Engineering a nanobody against a Mesomycoplasma Smr/MutS family protein

The nanobody covers a patch of strands and loops formed mostly by the C-terminal portion of its target, an Smr/MutS family protein from Mesomycoplasma. The surface mixes exposed hydrophobic side chains with charged ones, and the binder meets it with CDR2, CDR3 and part of its framework.

Target sequence: MNNNWDRKYTIDLHGQNSDDAIIKLSNALFSFSNNENLDELEIIVGKGTGVLKIFIRDFLEKEGHFFIETEERDSFIVLKNNLKW

Starting nanobody: QVQLQESGGGLVQPGGSLRLSCAASGSGFSKYSLGWYRQDPGKGRELVALIDSRGGTNYAGSVKGRFTISRDNAKNTVYLEMSSLKPEDTAVYYCNALRWSYRTGLTQFWGQGTQVTVSS

A model of the two together, with the target as the first chain:
């Protein structure tokens, strides 16, 4: 039986410029999509000026990912598009 | 905890329209994100539409422009309006409620599904 810690992947992009953030995000999204044992990817963007948050949101939308936003951690939670039953 | 029941599925001709409903019972509906998944026999469930607790929406590319998700928090109900239906949309459609917290991660609840068949 898997617990929540084994099924969650978290990356922290706060303080990154957009170019570096996208590289890290792209690698994390690839790893997440190819790991059937993961249920969620958390992407921490931080409060800052909001520029990184807007940029990451636009990137996720453009690439066709489903996600929700959290307030308690200034983060996005990326969901799996397809679930094995 | 929330319980979900879908309705509104059926047989429709290509190009037709259907409206799915999903009624929730239990507490905290307004705090959940609500989604519609669909599933062909022998395959996994595909997320086709999502509406978050603030009303933001997202769609799978295959349904964008044809499907509309909406929610009515007063009625504890989420809807999927489907138009320009294609045979490829044939599936069992599942309602899903989810929320996230740092302590628990994702928590998800599922309905029993409703069949949509698009056929001549």

Residues are numbered sequentially along each chain, not by an antibody convention. All structures and binding outcomes here are computer predictions, not measurements. Each candidate carries mutations in the binder and is compared with the parent sequence, the best design up to that point.

Candidate 1. Thr104Asn alters a CDR3 residue whose backbone hydrogen-bonds to target Asn4. The mutation is predicted to be tolerated, with no gain, so the parent sequence stays. Asn104 makes no lasting contact, which suggests that the original bond contributes little.

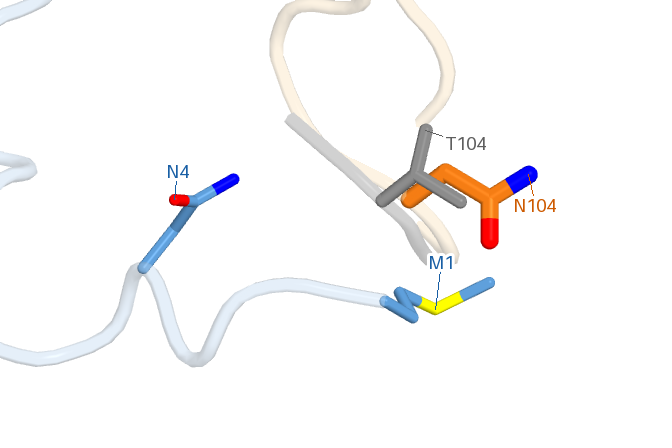
Thr104Asn beside target Met1 and Asn4, with the old side chain gray, the new one orange and target residues blue. Only one of the repeated predictions is pictured each time, with dashes for its possible hydrogen bonds; the description keeps to bonds found in a majority of the models.

Candidate 2. Tyr102Phe removes the hydroxyl from a CDR3 ring lying against target Arg73. The candidate ranks level with its parent and is not kept. Phe102 still meets Arg73, reaches target Trp5 and forms a backbone hydrogen bond to Glu72, while binder Arg54 nears the like-charged target Lys53. The hydroxyl appears dispensable.

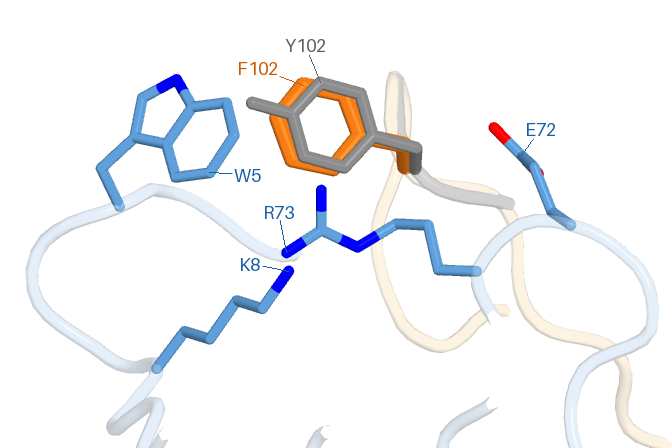
Tyr102Phe with target Trp5, Lys8, Glu72 and Arg73.

Candidate 3. Gln108Arg replaces a CDR3 residue that has no consistent contact with the target. This is favored by the calculation and becomes the parent sequence. Arg108 rests against target Leu83, although binder Leu47 no longer packs against target Asn81. The long aliphatic stem of arginine probably helps cover the leucine, which framework Tyr37 and Trp110 also touch.

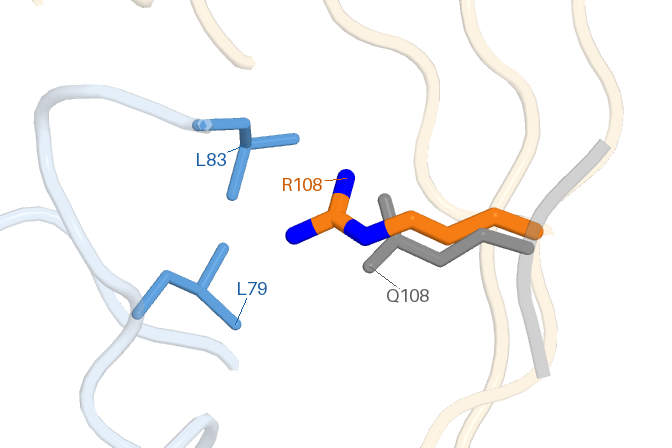
Gln108Arg with target Leu79 and Leu83.

Candidate 4. Gly56Ser + Thr57Pro + Asn58Gln rewrites part of CDR2. Of the old residues only Asn58 engages the target, touching Phe66 and hydrogen-bonding to the His65 backbone. The combination is predicted to strengthen binding, and all three mutations enter the parent sequence. The longer Gln58 lies against Phe66 and Phe67 and bonds to the Phe67 backbone instead. That reach may explain the gain, but Ser56 and Pro57, though still out of contact, could help by shaping the loop.

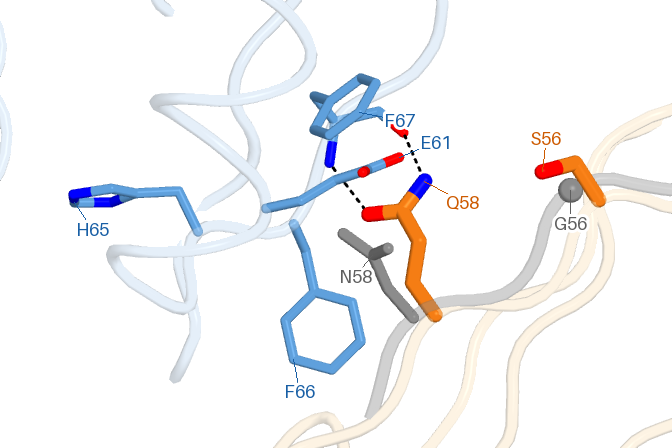
Asn58Gln and Gly56Ser with target Glu61, His65, Phe66 and Phe67.

Candidate 5. Arg54Lys changes a CDR2 residue that paired with target Glu71 in the starting model but has no regular partner in the current one. The calculation finds the exchange neutral, and Arg54 stays. Lys54 forms a salt bridge with Glu71, but an exposed ion pair may barely repay the cost of displacing water.

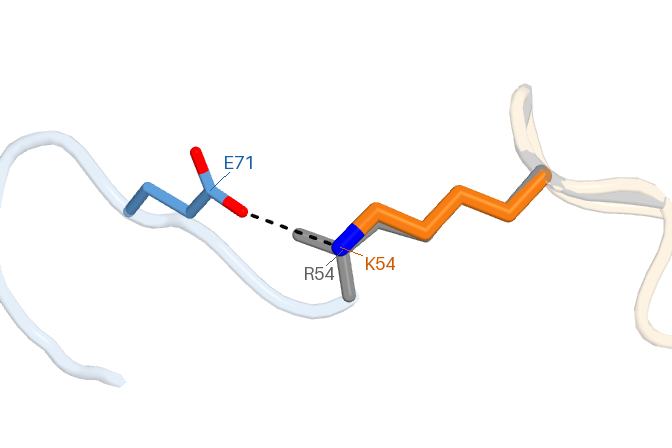
Arg54Lys with target Glu71.

Candidate 6. Gln58Leu + Trp100Leu + Tyr102Val alters three contact residues. Gln58 holds target Phe66 and Phe67; Trp100 hydrogen-bonds to Glu40 and lies across Glu42, Thr70, Arg73 and Ile77; Tyr102 meets Arg73 and now bonds through its backbone to Glu72. The candidate ranks far worse and is discarded. Leu58 keeps both phenylalanines without the hydrogen bond, Leu100 retains only Thr70 and Arg73, and Val102 merely grazes the surface. Binder Leu50 and Leu106 lose contacts too. Aliphatic side chains seem unable to replace this mix of broad packing and polar bonds, though no single mutation can be blamed.

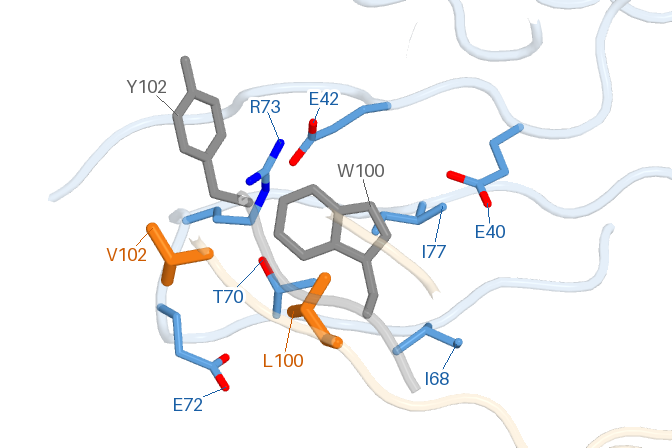
Trp100Leu and Tyr102Val with target Glu40, Glu42, Ile68, Thr70, Glu72, Arg73 and Ile77.

Candidate 7. Arg54Trp + Tyr102Arg + Thr104Arg replaces the unpaired Arg54, the tyrosine beside target Glu72 and Arg73, and a threonine that now brushes target Lys8. The set is predicted to be tolerated but no better, and is left aside. Trp54 leans on Arg73, Arg102 forms salt bridges with Glu42 and Asp74 while nearing the positive Lys8, and Arg104 skims Asn4. Binder Arg99 pairs with target Glu71, but Trp100 loses Arg73 and the framework loses target Trp85. Gains and losses plausibly cancel.

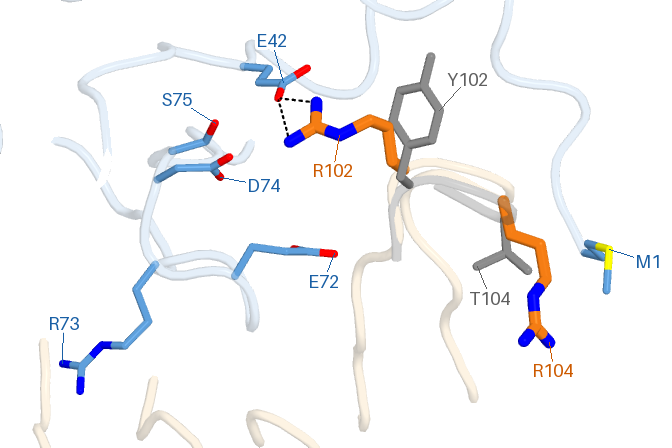
Tyr102Arg and Thr104Arg with target Met1, Glu42, Glu72, Arg73, Asp74 and Ser75.

Candidate 8. Tyr102Glu puts an acid in place of the ring next to target Glu72 and Arg73. By the score it is equivalent to the parent, which is retained. Glu102 keeps the backbone bond and the packing and adds a salt bridge to Arg73. It also sits near the negative Glu72, so repulsion may offset attraction.

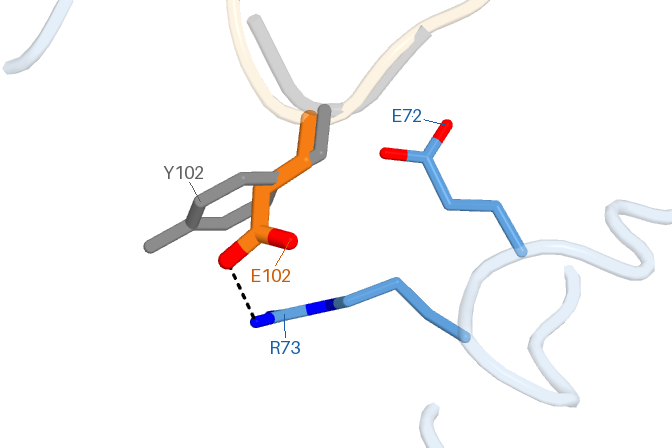
Tyr102Glu with target Glu72 and Arg73.

Candidate 9. Leu50Phe enlarges a CDR2 side chain nestled against target Phe66 and Leu79. The mutation is disfavored by the calculation and rejected. Phe50 keeps both partners and adds Ile68, and binder Leu98 gains Leu79. These contacts do not explain the decline; perhaps a rigid ring fits the space less comfortably than leucine.

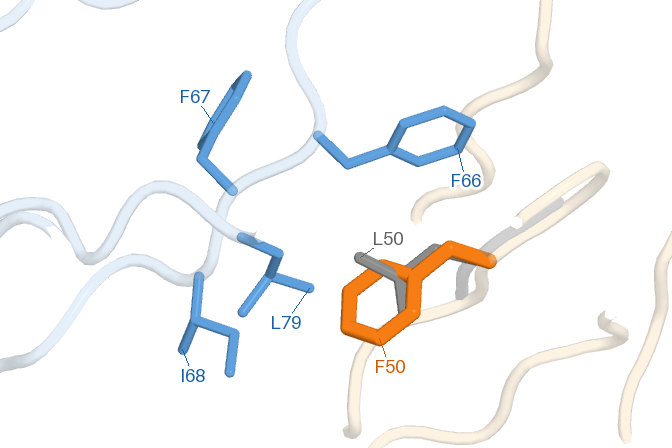
Leu50Phe with target Phe66, Phe67, Ile68 and Leu79.

Candidate 10. Leu50Met + Gln58Trp + Leu98Tyr changes the residues that touch, respectively, target Phe66 and Leu79, Phe66 and Phe67, and Ile68. The result is predicted to be highly damaging, and the parent stands. Met50 keeps only Phe66, Trp58 shifts toward Gly64 and His65 and gives up Phe67, and Tyr98 adds Leu79. Binder Leu47 and Ala60 lose Phe66, and Trp100 loses its Glu40 bond. The added bulk may unseat the binder, a cost that a new salt bridge from Arg108 to target Asp39 does not cover.

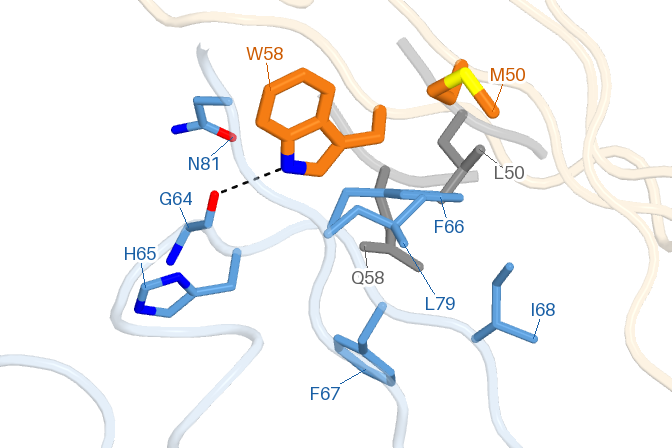
Gln58Trp and Leu50Met with target Gly64, His65, Phe66, Phe67, Ile68, Leu79 and Asn81.

Candidate 11. Ser33Thr adds a methyl group to a CDR1 residue in glancing contact with target Ile68. The ranking is essentially unchanged, so Ser33 remains. Thr33 and binder Trp100 both now press against Ile68, but the extra burial is apparently too modest to matter.

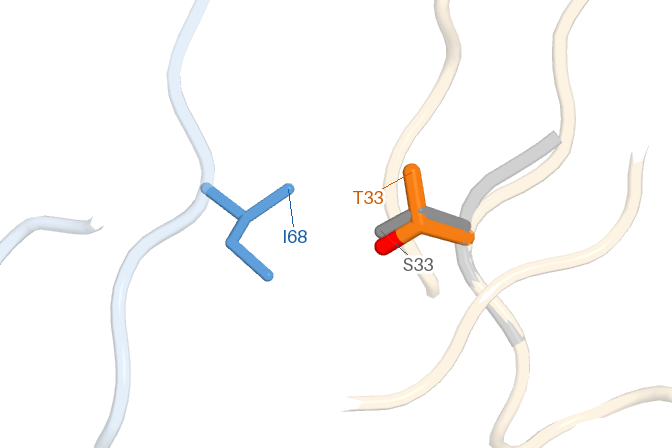
Ser33Thr with target Ile68.

Candidate 12. Gln58Glu + Tyr59Ile + Tyr102Arg replaces the glutamine bonded to the target's Phe67 backbone, a tyrosine brushing Phe66, and the tyrosine beside Glu72 and Arg73. The candidate is far inferior by the score and is dropped. The model cannot place it reliably, so its contacts are unknown. Since Arg102 was tolerated in candidate 7, suspicion falls on the CDR2 pair; glutamate, for instance, lacks the hydrogen bond donor of glutamine.

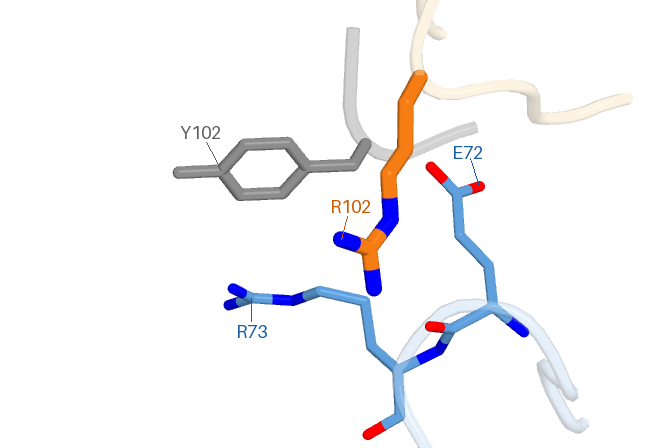
Tyr102Arg overlaid on the parent's pose, with target Glu72 and Arg73.

Candidate 13. Leu50Met + Trp100Tyr + Gly105Tyr alters the leucine on target Phe66 and Leu79, the tryptophan bonded to Glu40, and a glycine just within reach of Lys8 and Glu40. It is predicted to weaken binding greatly and is not adopted. Met50 adds Phe67 and Ile68, and Tyr105 reaches Asn4 and Trp5. Tyr100 hydrogen-bonds to Lys8 and Arg73 but leaves Glu40 and Glu42, while binder Leu106 loses its backbone bond to Glu40 and its contact with Leu79. Losing this CDR3 anchorage may outweigh the new contacts.

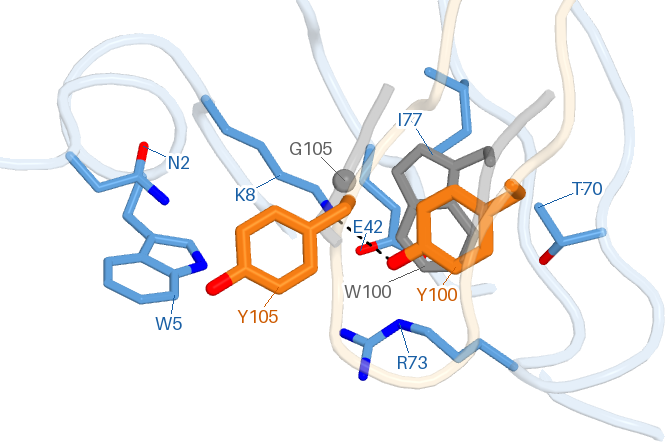
Trp100Tyr and Gly105Tyr with target Asn2, Trp5, Lys8, Glu42, Thr70, Arg73 and Ile77.

Candidate 14. Ser101Asp introduces a charge at a CDR3 position that only skims target Glu72. It is predicted to be tolerated, without benefit, and the parent is kept. Asp101 lies near the like-charged Glu72, but surrounding water probably screens the repulsion.

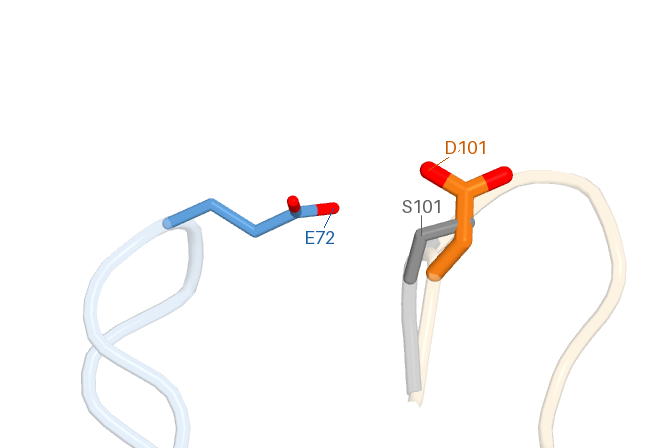
Ser101Asp with target Glu72.

Candidate 15. Arg103Gly removes a CDR3 side chain that has no persistent partner on the target. The calculation is indifferent, and Arg103 stays. Gly103 is also out of contact, consistent with a position facing solvent.

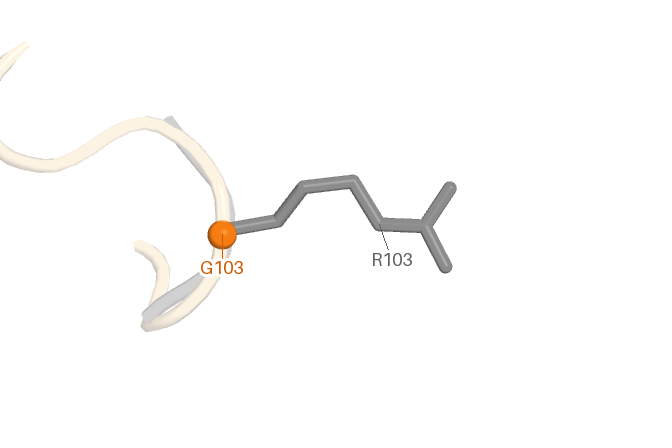
Arg103Gly, with no target residue near enough to be drawn.

Candidate 16. Gln58Trp + Ser101Arg + Thr104Ile replaces the glutamine on target Phe66 and Phe67 and two residues that lightly touch Glu72 and Lys8. The calculation strongly disfavors it, and it is discarded. No dependable bound arrangement emerges. Trp58 is a reasonable suspect, since it also appears in candidate 10 and the other two positions accept different substitutions, but it is never tested alone.

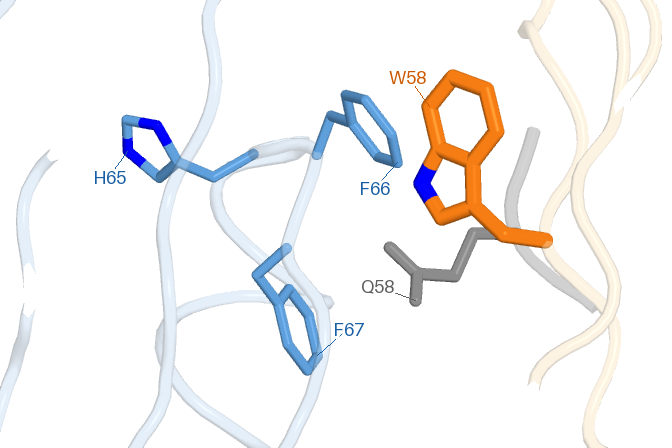
Gln58Trp with target His65, Phe66 and Phe67.

Candidate 17. Leu50Lys places a charge where leucine meets target Phe66 and Leu79. This single mutation ranks far worse and is rejected. Lys50 retains only Phe66, binder Trp100 loses its Glu40 bond and Glu42 contact, and binder Arg45 parts from target Trp85. A charged group among hydrophobic neighbors is probably costly enough to disturb the wider interface.

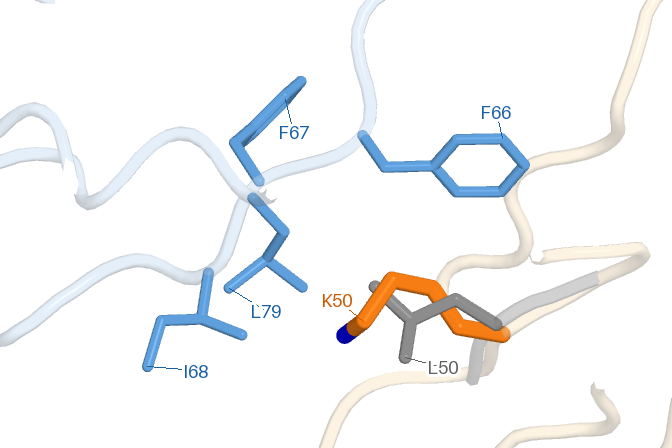
Leu50Lys with target Phe66, Phe67, Ile68 and Leu79.

Candidate 18. Tyr59Phe + Gly105Val + Arg108Lys changes a residue brushing target Phe66, the glycine near Lys8 and Glu40, and the arginine on Leu83. The candidate is inferior by the score, so the parent stands. Phe59 still only brushes Phe66, Val105 meets Trp5, and Lys108 barely reaches Asp39, Glu40 and Leu83. Trp100 loses its Glu40 bond and Glu42 contact, and Tyr102 its Glu72 bond. A branched residue at 105 may distort CDR3, although the looser hold on Leu83 could also contribute.

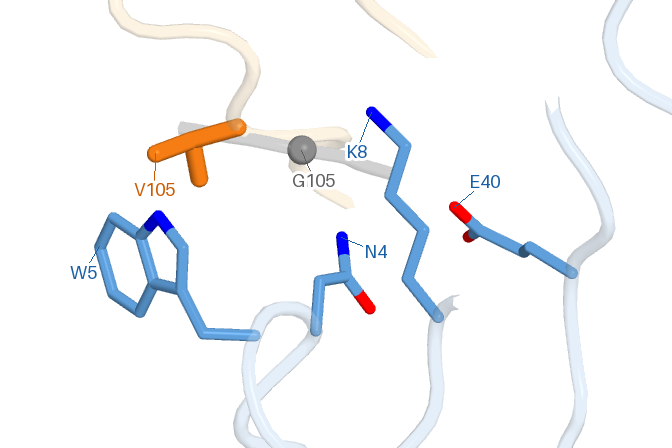
Gly105Val with target Asn4, Trp5, Lys8 and Glu40.

The best design overall is candidate 4, which carries Gly56Ser + Thr57Pro + Asn58Gln + Gln108Arg. It ranks far better than the starting nanobody, and its interface is predicted with confidence.

Final nanobody: QVQLQESGGGLVQPGGSLRLSCAASGSGFSKYSLGWYRQDPGKGRELVALIDSRGSPQYAGSVKGRFTISRDNAKNTVYLEMSSLKPEDTAVYYCNALRWSYRTGLTRFWGQGTQVTVSS

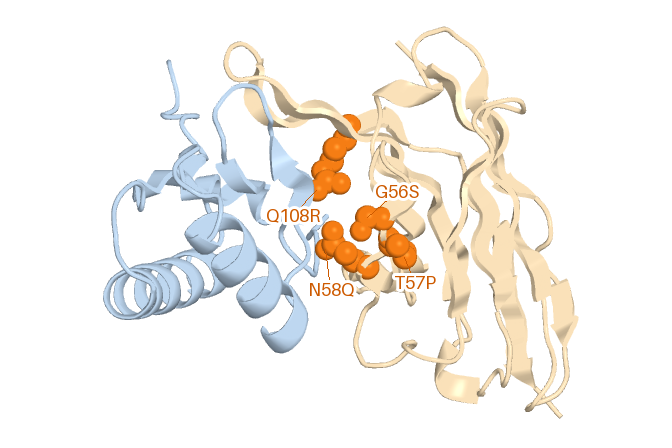
The final complex, with the target pale blue, the binder pale orange and side chains that differ from the start shown as orange spheres.

Against this target, the predictions favor a close fit to the exposed hydrophobic residues, secured by hydrogen bonds. Target Phe66 is covered by binder Leu47, Leu50, Gln58 and Ala60, and neighboring Ile68 by Leu98. Position 50 does best with a medium-sized hydrophobic side chain, leucine outranking both phenylalanine and lysine. At 58 the preferred residue is glutamine, which bonds to the Phe67 backbone, although its alternatives appear only alongside other mutations. Target Leu83 and Trp85 are held by framework Tyr37, Arg45 and Trp110, with the long Arg108 adding to the cover of Leu83. Binder Arg45 and Leu47 also make backbone hydrogen bonds to target Leu83 and Asn81.

In CDR3, the predictions favor a broad, hydrogen-bonding tryptophan at 100 and leucine at 106, both bonded to target Glu40. Positions 101 to 104 are more permissive, but new salt bridges there bring no predicted gain. The changes to avoid are charge or a bulky ring at 50 and, less certainly, added bulk at 58 or in place of Gly105, and any combination that pulls Trp100 away from Glu40.